A tryptophan in a loop near the target's C-terminus marks one side of the binding site, beside a largely hydrophobic helical stretch and several arginines. The target is the ribosome association toxin RatA, or possibly one domain of it, from unclassified Porticoccaceae, and the binder is a 74-residue helical miniprotein. All complexes described here are computer models, and the outcomes are predictions drawn from them, not measurements.

Target sequence: MVCSMSVVSVSREINTSKSALWQLISSEGNLEKFHPFCKKNEVISWSGKTSEDKLTYLNNRTFIRKWNSWEESNGYTLTISNTRFSADVDWSITGNTKKSSITISIRPNFLPNNPIAQWFAFNLLIKHRLRNYLDHVLTGLNDFLITDTKVSANQYGVHPWFS

Starting binder sequence: QSIIEIIQTLAAVIIIYALQRRIRELRRRKDENDDDDDEDEEIEAEIRILQNLDYRLMAFIFQGDNPDVLDELQ

Structure prediction before any mutation:
């Protein structure tokens, strides 16, 4: 009876080549260039599908990103987690030499086991905070790729979880 | 599954929305009164307390446990 689908996806078209987009998101420490809520992005290992890094948000909350798959030029998947929360994340890109598109999808792994409570928590609160988060990240990604200018902390506003 | 868990989740969501409304009001007050560094510091400290409570309420919802939310207001 109760639906348990809990994935948030946001897409953005960018006036830059697929190659430029891939070079950015596949580079060590890339979140420091464009992620408006990133304070520090420290690489633990950088080896494609077995990569790991650490993301410290502006409020010093710290998460580990562990890659699960890596498809050269097309995207990758990873799990981001700390002691209380985790989520599976998919970064998928398409495009050509002039334009590109990126979709980031997040599936939280921390929702309540009760499917009715899960539905309320996700649809009334979690979905909106994740969509807002992804919108800001993708805006920063776009602005960095177009202007080659590092995105400032909270450039598009604060976020209740990360600022 | 317990109806109590559903009620607790809804109550936590309601409290979280109230916390966010209070944080927005504090930010508006800070923006309007930007010449007093001591007052701005007090406002930011209150915002951090409310953000931490928001985070702990989120953890309560997601873990499905019944932690005492009031213990986190210390």
């Amino acid at each position: 009876m109760v639906c348990s689908m809990s994935v948030v996806s946001v897409s953005r078209e960018i006036n830059t080549s697929k190659s430029a987009l891939w070079q950015l998101i596949s580079s060590e420490g890339n979140l420091e260039k464009f992620h408006p809520f990133c304070k520090k992005n420290e690489v633990i290992s950088w080896s494609g599908k077995t990569s790991e890094d650490k993301l410290t948000y502006l409020n010093n909350r710290t998460f580990i990103r562990k890659w699960n798959s890596w498809e050269e030029s097309n995207g990758y998947t990873l799990t981001i987690s700390n002691t209380r929360f985790s989520a599976d994340v998919d970064w998928s890109i398409t495009g050509n030499t002039k334009k590109s598109s990126i979709t980031i999808s997040i599936r939280p792994n921390f929702l309540p086991n009760n499917p009715i409570a899960q539905w309320f928590a996700f649809n009334l609160l979690i979905k909106h905070r994740l969509r807002n988060y992804l919108d800001h990240v993708l805006t920063g990604l776009n602005d960095f790729l177009i202007t080659d200018t590092k995105v400032s902390a909270n450039q598009y506003g604060v976020h209740p979880w990360f600022s | 599954q317990s109806i109590i868990e559903i009620i607790q989740t809804l109550a936590a969501v309601i409290i979280i929305y109230a916390l966010q409304r209070r944080i927005r009001e504090l930010r508006r007050r800070k923006d309007e009164n930007d010449d007093d560094d001591d007052e701005d510091e007090e406002i930011e400290a209150e915002i951090r307390i409310l953000q931490n409570l928001d985070y702990r309420l989120m953890a309560f919802i997601f873990q499905g446990d019944n932690p005492d939310v009031l213990d986190e207001l210390q």

The binder's first helix lies along the target's Ile116 to Leu125, while its second faces Arg61, Arg84, Phe85 and the loop around Phe110. Each step mutates the reference, meaning the best binder so far, and is compared with it.

## Step 1: F62Y

Binder Phe62, in the second helix, rests against the target's Phe85, Phe110, Leu111, Pro112 and Ile126. F62Y outperforms the starting design in silico and becomes the reference. The tyrosine keeps Phe85 and Phe110, reaches Pro108, and hydrogen-bonds to the backbone of Ser86 and Asn109, while its main chain bonds to that of Leu111. The hydroxyl probably helps by satisfying backbone groups beside the hydrophobic patch.

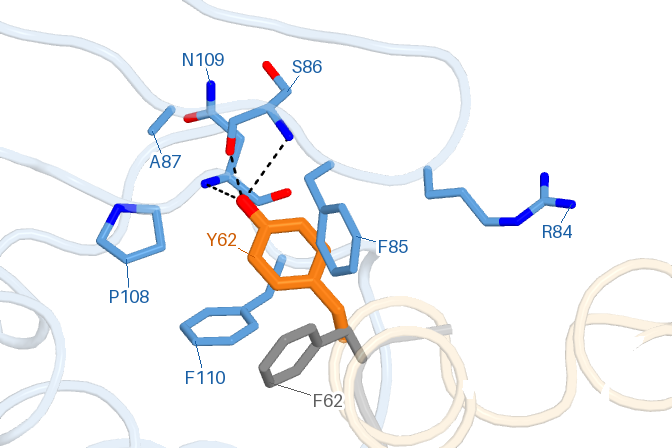
F62Y beside target Phe85, Ser86, Asn109 and Phe110, with the old side chain gray, the new one orange and target residues blue. The close-ups each come from a single predicted structure, whose polar contacts are dashed; the text goes by what most predictions agree on, which may be fewer bonds.

## Step 2: E5D, Q51L, M58W

Binder Glu5 touches target Asn114, Gln51 grazes Arg61 and Ser163, and Met58 nestles among Phe85, Leu125, Ile126 and Trp161. With all three mutated, the design is far less likely to bind, by the model. No reliable complex emerges. Tryptophan may be too bulky for the methionine's space, but its effect is not isolated.

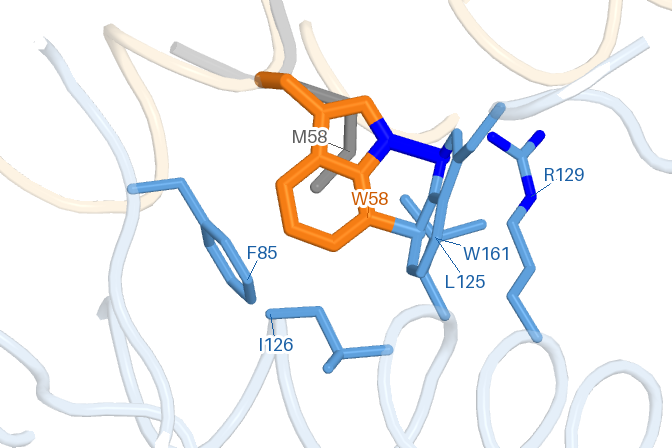
M58W among target Phe85, Leu125, Ile126 and Trp161.

## Step 3: E5D, N52A, D54N

E5D is joined by mutations of binder Asn52, which brushes target Arg61, and Asp54, which forms a salt bridge with Arg129. The variant underperforms badly in silico, and its placement is uncertain. Removing the charge that pairs with Arg129 is one possible cause.

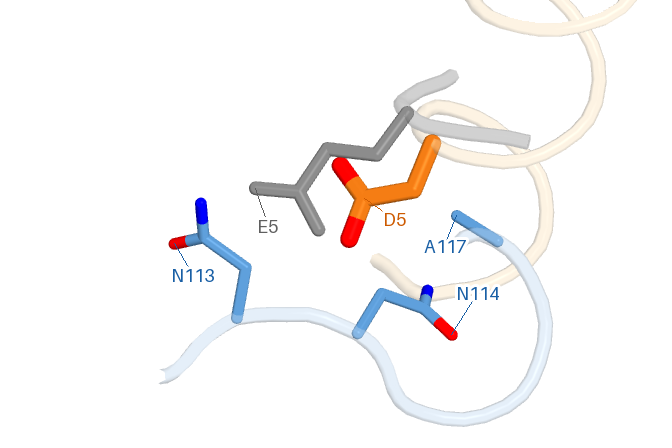
E5D near target Asn113 and Asn114, with the variant overlaid on the reference pose.

## Step 4: E5D

Alone, E5D shortens the first-helix side chain that touches target Asn114. The prediction is essentially unchanged, and the reference stays. Aspartate keeps the contact, which suggests that the losses in steps 2 and 3 stem mainly from the accompanying mutations.

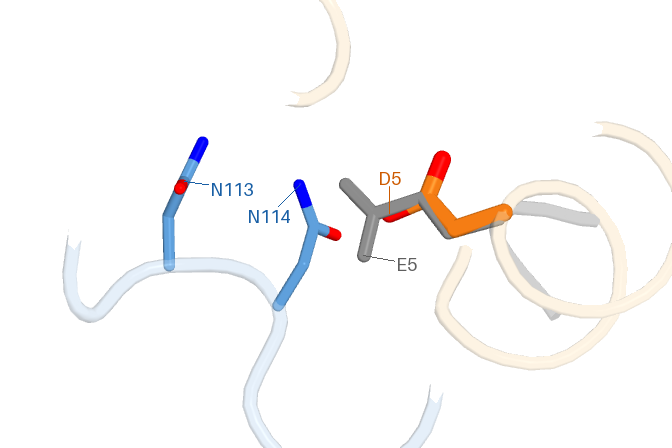
E5D next to target Asn113 and Asn114.

## Step 5: Q20M

Binder Gln20, in the first helix, hydrogen-bonds to target Arg129. By the model, Q20M is less likely to bind. Methionine lies against Pro160 but cannot replace that bond, and its packing apparently does not compensate. Elsewhere, binder Tyr55 gains a hydrogen bond to target Asn82, and Tyr62 loses its bond to Ser86.

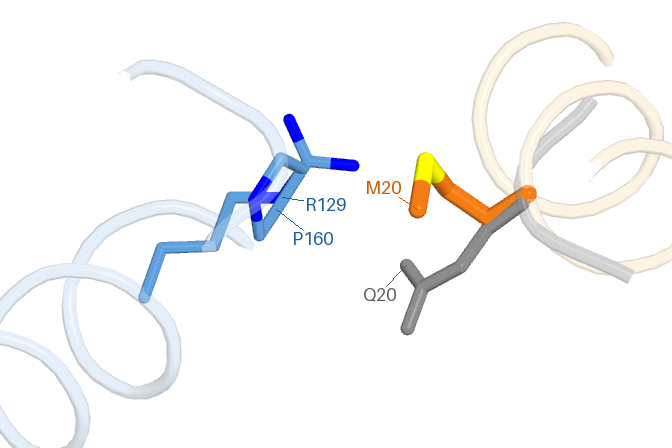
Q20M near target Arg129 and Pro160.

## Step 6: I6L, L10K, I16K

These mutations fall on the first helix, where binder Ile6 contacts target Ile116, Ala117 and Phe120, Leu10 contacts Phe120, and Ile16 contacts Leu125. The variant falls far below the reference in silico and has no dependable pose. Placing charged lysines against a hydrophobic surface is probably costly, although the individual effects cannot be separated.

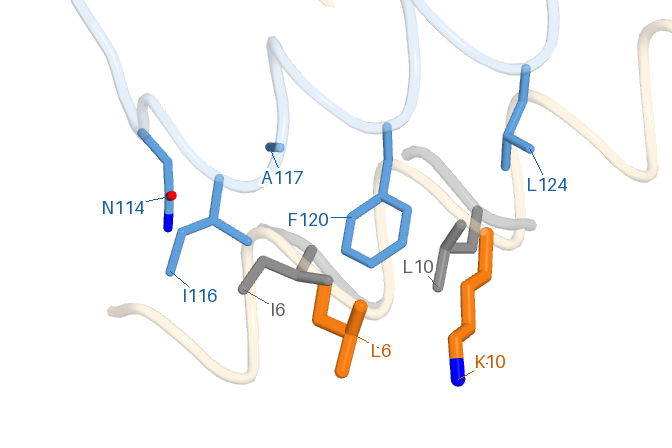
I6L and L10K near target Ile116, Ala117 and Phe120, with the variant superimposed on the reference pose.

## Step 7: Y55E, Y62R, E72S

Binder Tyr55 lies against target Arg61, Arg84 and Phe85, Tyr62 occupies the site by Phe85 and Phe110, and Glu72, in a loop, pairs with Arg84. The combination underperforms in silico. Glu55 forms a salt bridge with Arg61, but Ser72 has no stable partner. Arg62 touches Phe110 and bonds to the Arg84 backbone, giving up the tyrosine's other contacts. The new ion pair seems insufficient to offset these losses.

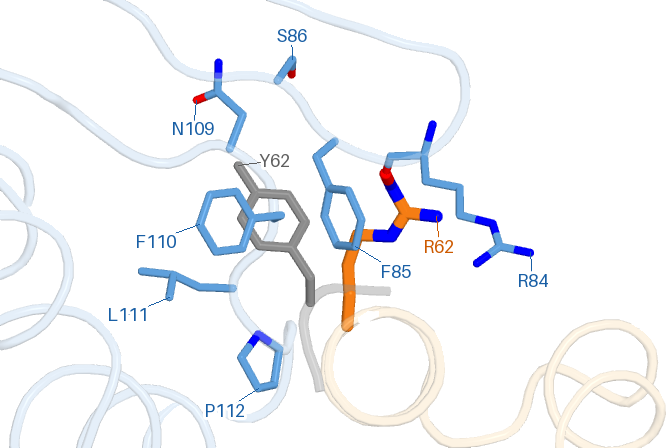
Y62R near target Arg84, Phe85 and Phe110.

## Step 8: L10Q

L10Q puts an amide in place of the binder leucine that meets target Phe120. Binding becomes less likely, by the model. Glutamine still touches the ring and nearby binder residues add contacts, while the more distant Tyr62 loses its bond to target Ser86. A polar group is probably a poorer partner for Phe120, consistent with step 6.

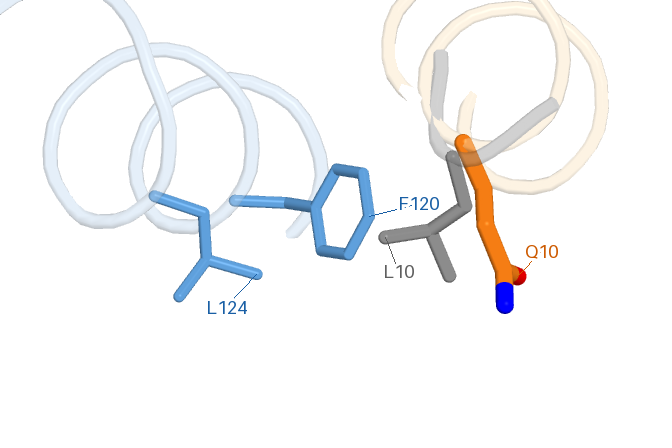
L10Q beside target Phe120 and Leu124.

## Step 9: Q51D, A59F, Y62W

Binder Gln51 lightly touches target Arg61 and Ser163, Ala59 grazes Arg84 and Phe85, and Tyr62 bonds to the backbone of Ser86 and Asn109. In silico, the triple mutant underperforms. Asp51 remains peripheral, and Phe59 covers Arg84, Phe85 and Phe110. Trp62 turns toward Pro112, Ala121, Leu125 and Ile126, without the tyrosine's hydrogen bonds. The enlarged side chains may compete for space near Phe85.

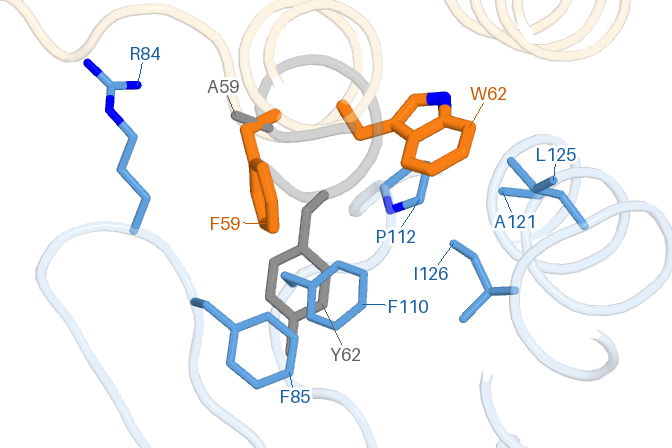
Y62W and A59F among target Arg84, Phe85, Phe110, Pro112 and Ile126.

## Step 10: I6Y, A59I, V69L

Binder Ile6 sits against target Ile116, Ala117 and Phe120. Ala59 is just within reach of Arg84 and Phe85, as Val69, in the third helix, is of Arg84. The model rates this variant much less likely to bind and cannot place it reliably. Every replacement is larger, so crowding is plausible, but its location is unresolved.

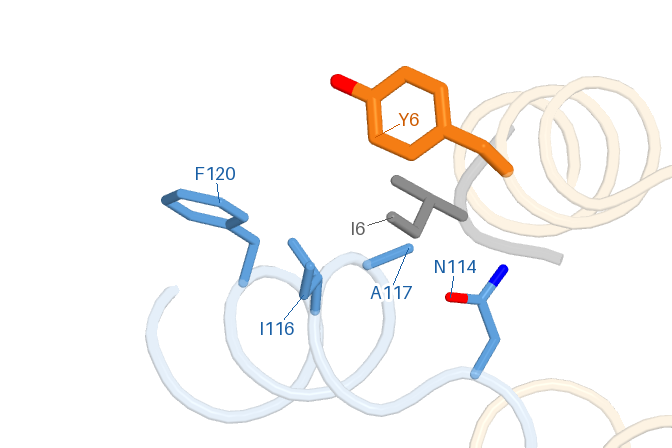
I6Y near target Ile116, Ala117 and Phe120.

## Step 11: Q20W

Q20W substitutes a large ring for the binder glutamine bonded to target Arg129. It underperforms the reference in silico. Like methionine, tryptophan contacts Pro160 and forfeits the hydrogen bond, again suggesting that this position needs a polar partner for the arginine.

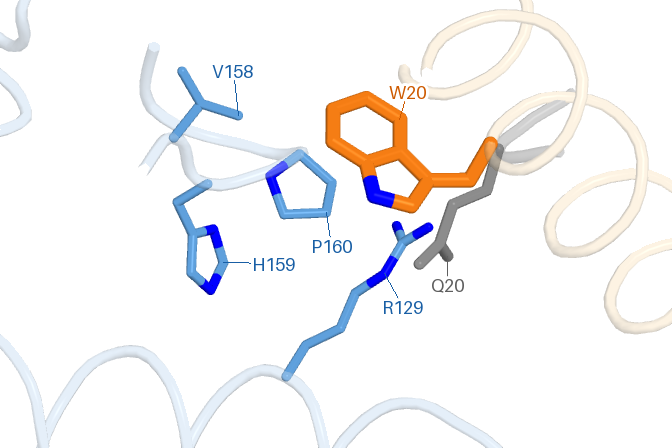
Q20W beside target Arg129 and Pro160.

## Step 12: Y55T

Binder Tyr55 spans the target's Arg61, Arg84 and Phe85. Y55T makes the design far less likely to bind, by the model. Threonine touches and hydrogen-bonds to Arg61 but no longer reaches the other residues. Lost packing may contribute, as may the poor fit of a β-branched residue in a helix.

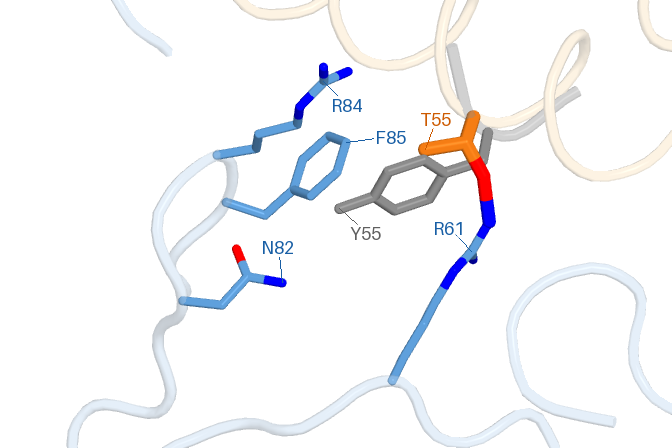
Y55T near target Arg61, Arg84 and Phe85.

## Step 13: Q20E

Q20E adds a negative charge where binder Gln20 meets target Arg129. This mutant outperforms the reference in silico and replaces it. Glutamate forms a salt bridge with Arg129, contacts Pro160 and hydrogen-bonds to Trp161. Binder Asp54 gives up its own bridge to Arg129, while Arg27 and Gln51 gain bonds to the backbone of target Ser163 and Pro160, respectively. Glutamate probably succeeds because it reaches Pro160, as methionine and tryptophan do, while also complementing the arginine.

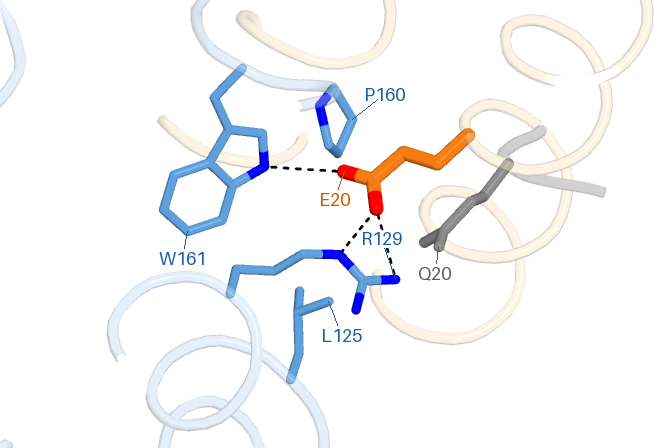
Q20E among target Arg129, Pro160 and Trp161.

## Step 14: S2I

Binder Ser2, just before the first helix, hydrogen-bonds through its main chain to target Asn114. S2I performs on a par with the reference in silico and is not kept. Isoleucine only skims Asn114, so this contact appears to matter little.

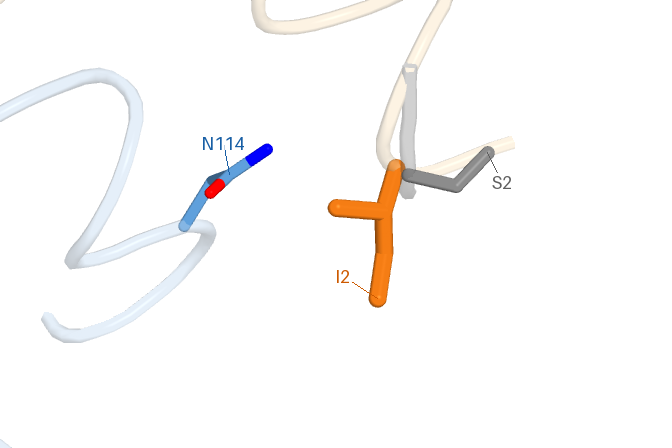
S2I next to target Asn114.

## Step 15: Y55G, D65L, L73N

Binder Tyr55 contacts target Arg61, Arg84 and Phe85 and now also bonds to Asn82. In the binder's loops, Asp65 grazes target Asn113, and Leu73 has no lasting contact. The triple mutant is more likely to bind, by the model, and all three mutations carry forward.

Gly55 retains only faint contacts, while Leu65 and Asn73 are as peripheral as the residues they replace. The contacts do not explain the gain, and no single mutation can be credited. The tyrosine is evidently dispensable in this background, so lost packing alone is a doubtful explanation for step 12.

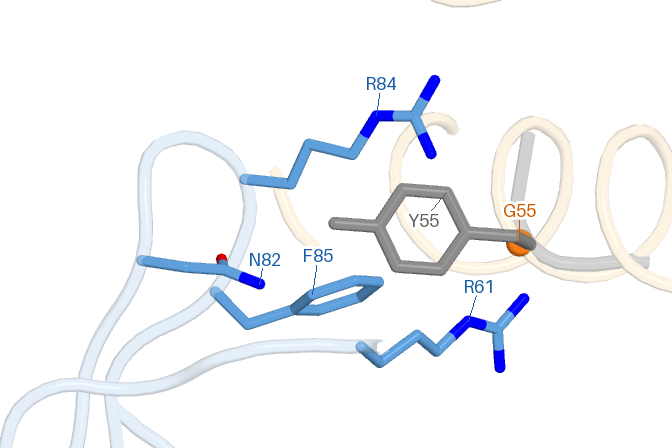
Y55G near target Arg61, Asn82, Arg84 and Phe85.

## Step 16: S2P

Binder Ser2 here bonds to target Asn114 through both its main chain and its side chain. With S2P, the design is about as likely to bind, by the model, and the reference stands. Proline preserves the main-chain bond, and the hydroxyl seems unnecessary.

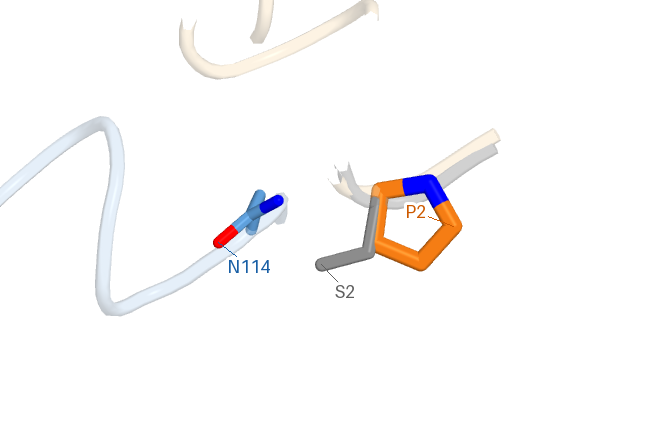
S2P beside target Asn114.

## Step 17: R27F, Y62M

Binder Arg27, in the first helix, touches target Val158 and Ser163 and bonds to the latter's backbone. Tyr62 contacts Phe85 and Pro108 to Phe110, with hydrogen bonds to the Ser86 and Asn109 backbone. The double mutant outperforms in silico and becomes the reference.

Phe27 lies against Val158 and Ser163. Met62 fits among Phe85, Phe110 and Ile126, keeping the main-chain bond to Leu111 but not the hydroxyl's bonds. Elsewhere, binder Ile23 meets target Pro160, Gln51 bonds to Asn59, and Arg24 comes close to the like-charged Arg129. Better hydrophobic packing could underlie the gain, though either mutation may be responsible.

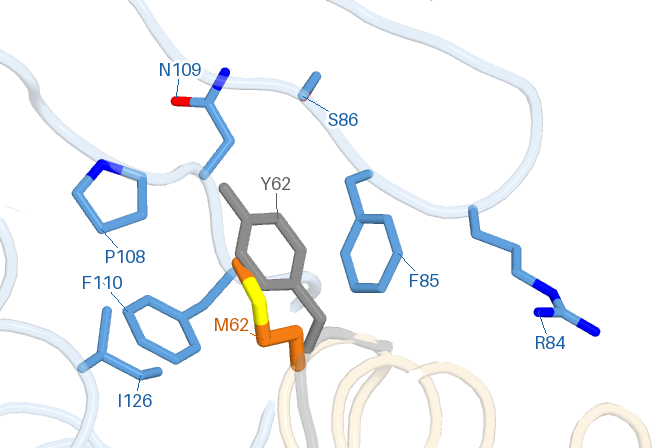
Y62M among target Phe85, Phe110 and Ile126.

## Step 18: E5D, I23V, D35G

Binder Glu5 now hydrogen-bonds to target Asn114, Ile23 touches Pro160, and the loop residue Asp35 has no steady partner. The variant roughly matches the reference in silico and is not adopted. Asp5 loses the bond but stays in contact, Val23 still reaches Pro160, and Gly35 remains uninvolved, suggesting tolerance of these changes.

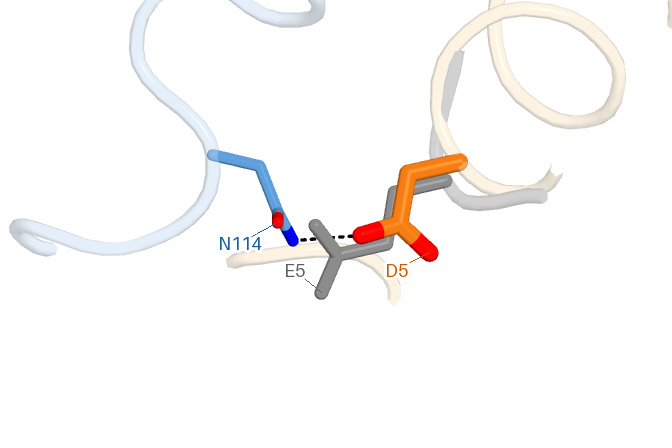
E5D adjacent to target Asn114.

## Step 19: S2I

S2I is applied to the current reference, in which binder Ser2 bonds through its main chain to target Asn114. The model again finds no appreciable difference, and serine stays. Isoleucine keeps the bond this time, as befits an interaction that needs no particular side chain.

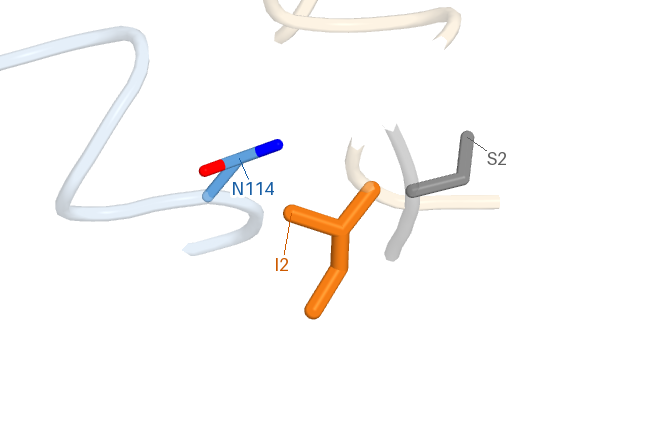
S2I near target Asn114.

## What the predictions favor

The best design overall comes from step 17 and differs from the start by Q20E, R27F, Y55G, Y62M, D65L and L73N. It far outperforms the starting binder in silico, and its interface is predicted with confidence.

Final binder sequence: QSIIEIIQTLAAVIIIYALERRIRELFRRKDENDDDDDEDEEIEAEIRILQNLDGRLMAFIMQGLNPDVLDENQ

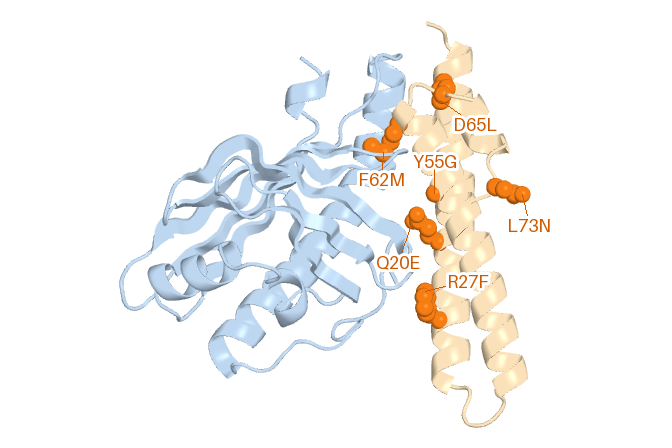
The final complex, with the target pale blue, the binder pale orange and side chains that differ from the start as orange spheres.

The predictions favor a hydrophobic first-helix face, with binder Ile6, Leu10, Val13, Ile16 and Tyr17 covering the target from Ile116 to Leu125. Position 20 does best with glutamate, which engages target Arg129 and Trp161, while binder Ile23 and Phe27 cover Pro160 and Val158. On the second helix, Met58 and Met62 pack around target Phe85 and Ile126. Tyrosine also suits position 62, and methionine's advantage there is not isolated. The best design keeps a small Ala59 and an acidic Glu72 by target Arg84, whereas binder positions 2 and 5 accept the substitutions tried.

The models disfavor glutamine at binder position 10, hydrophobic replacements at 20 and threonine at 55, even though glycine at 55 is accommodated. On the weaker evidence of combined mutations, they also argue against lysines on the hydrophobic face, larger residues at 6, 58 and 59, and arginine or tryptophan at 62.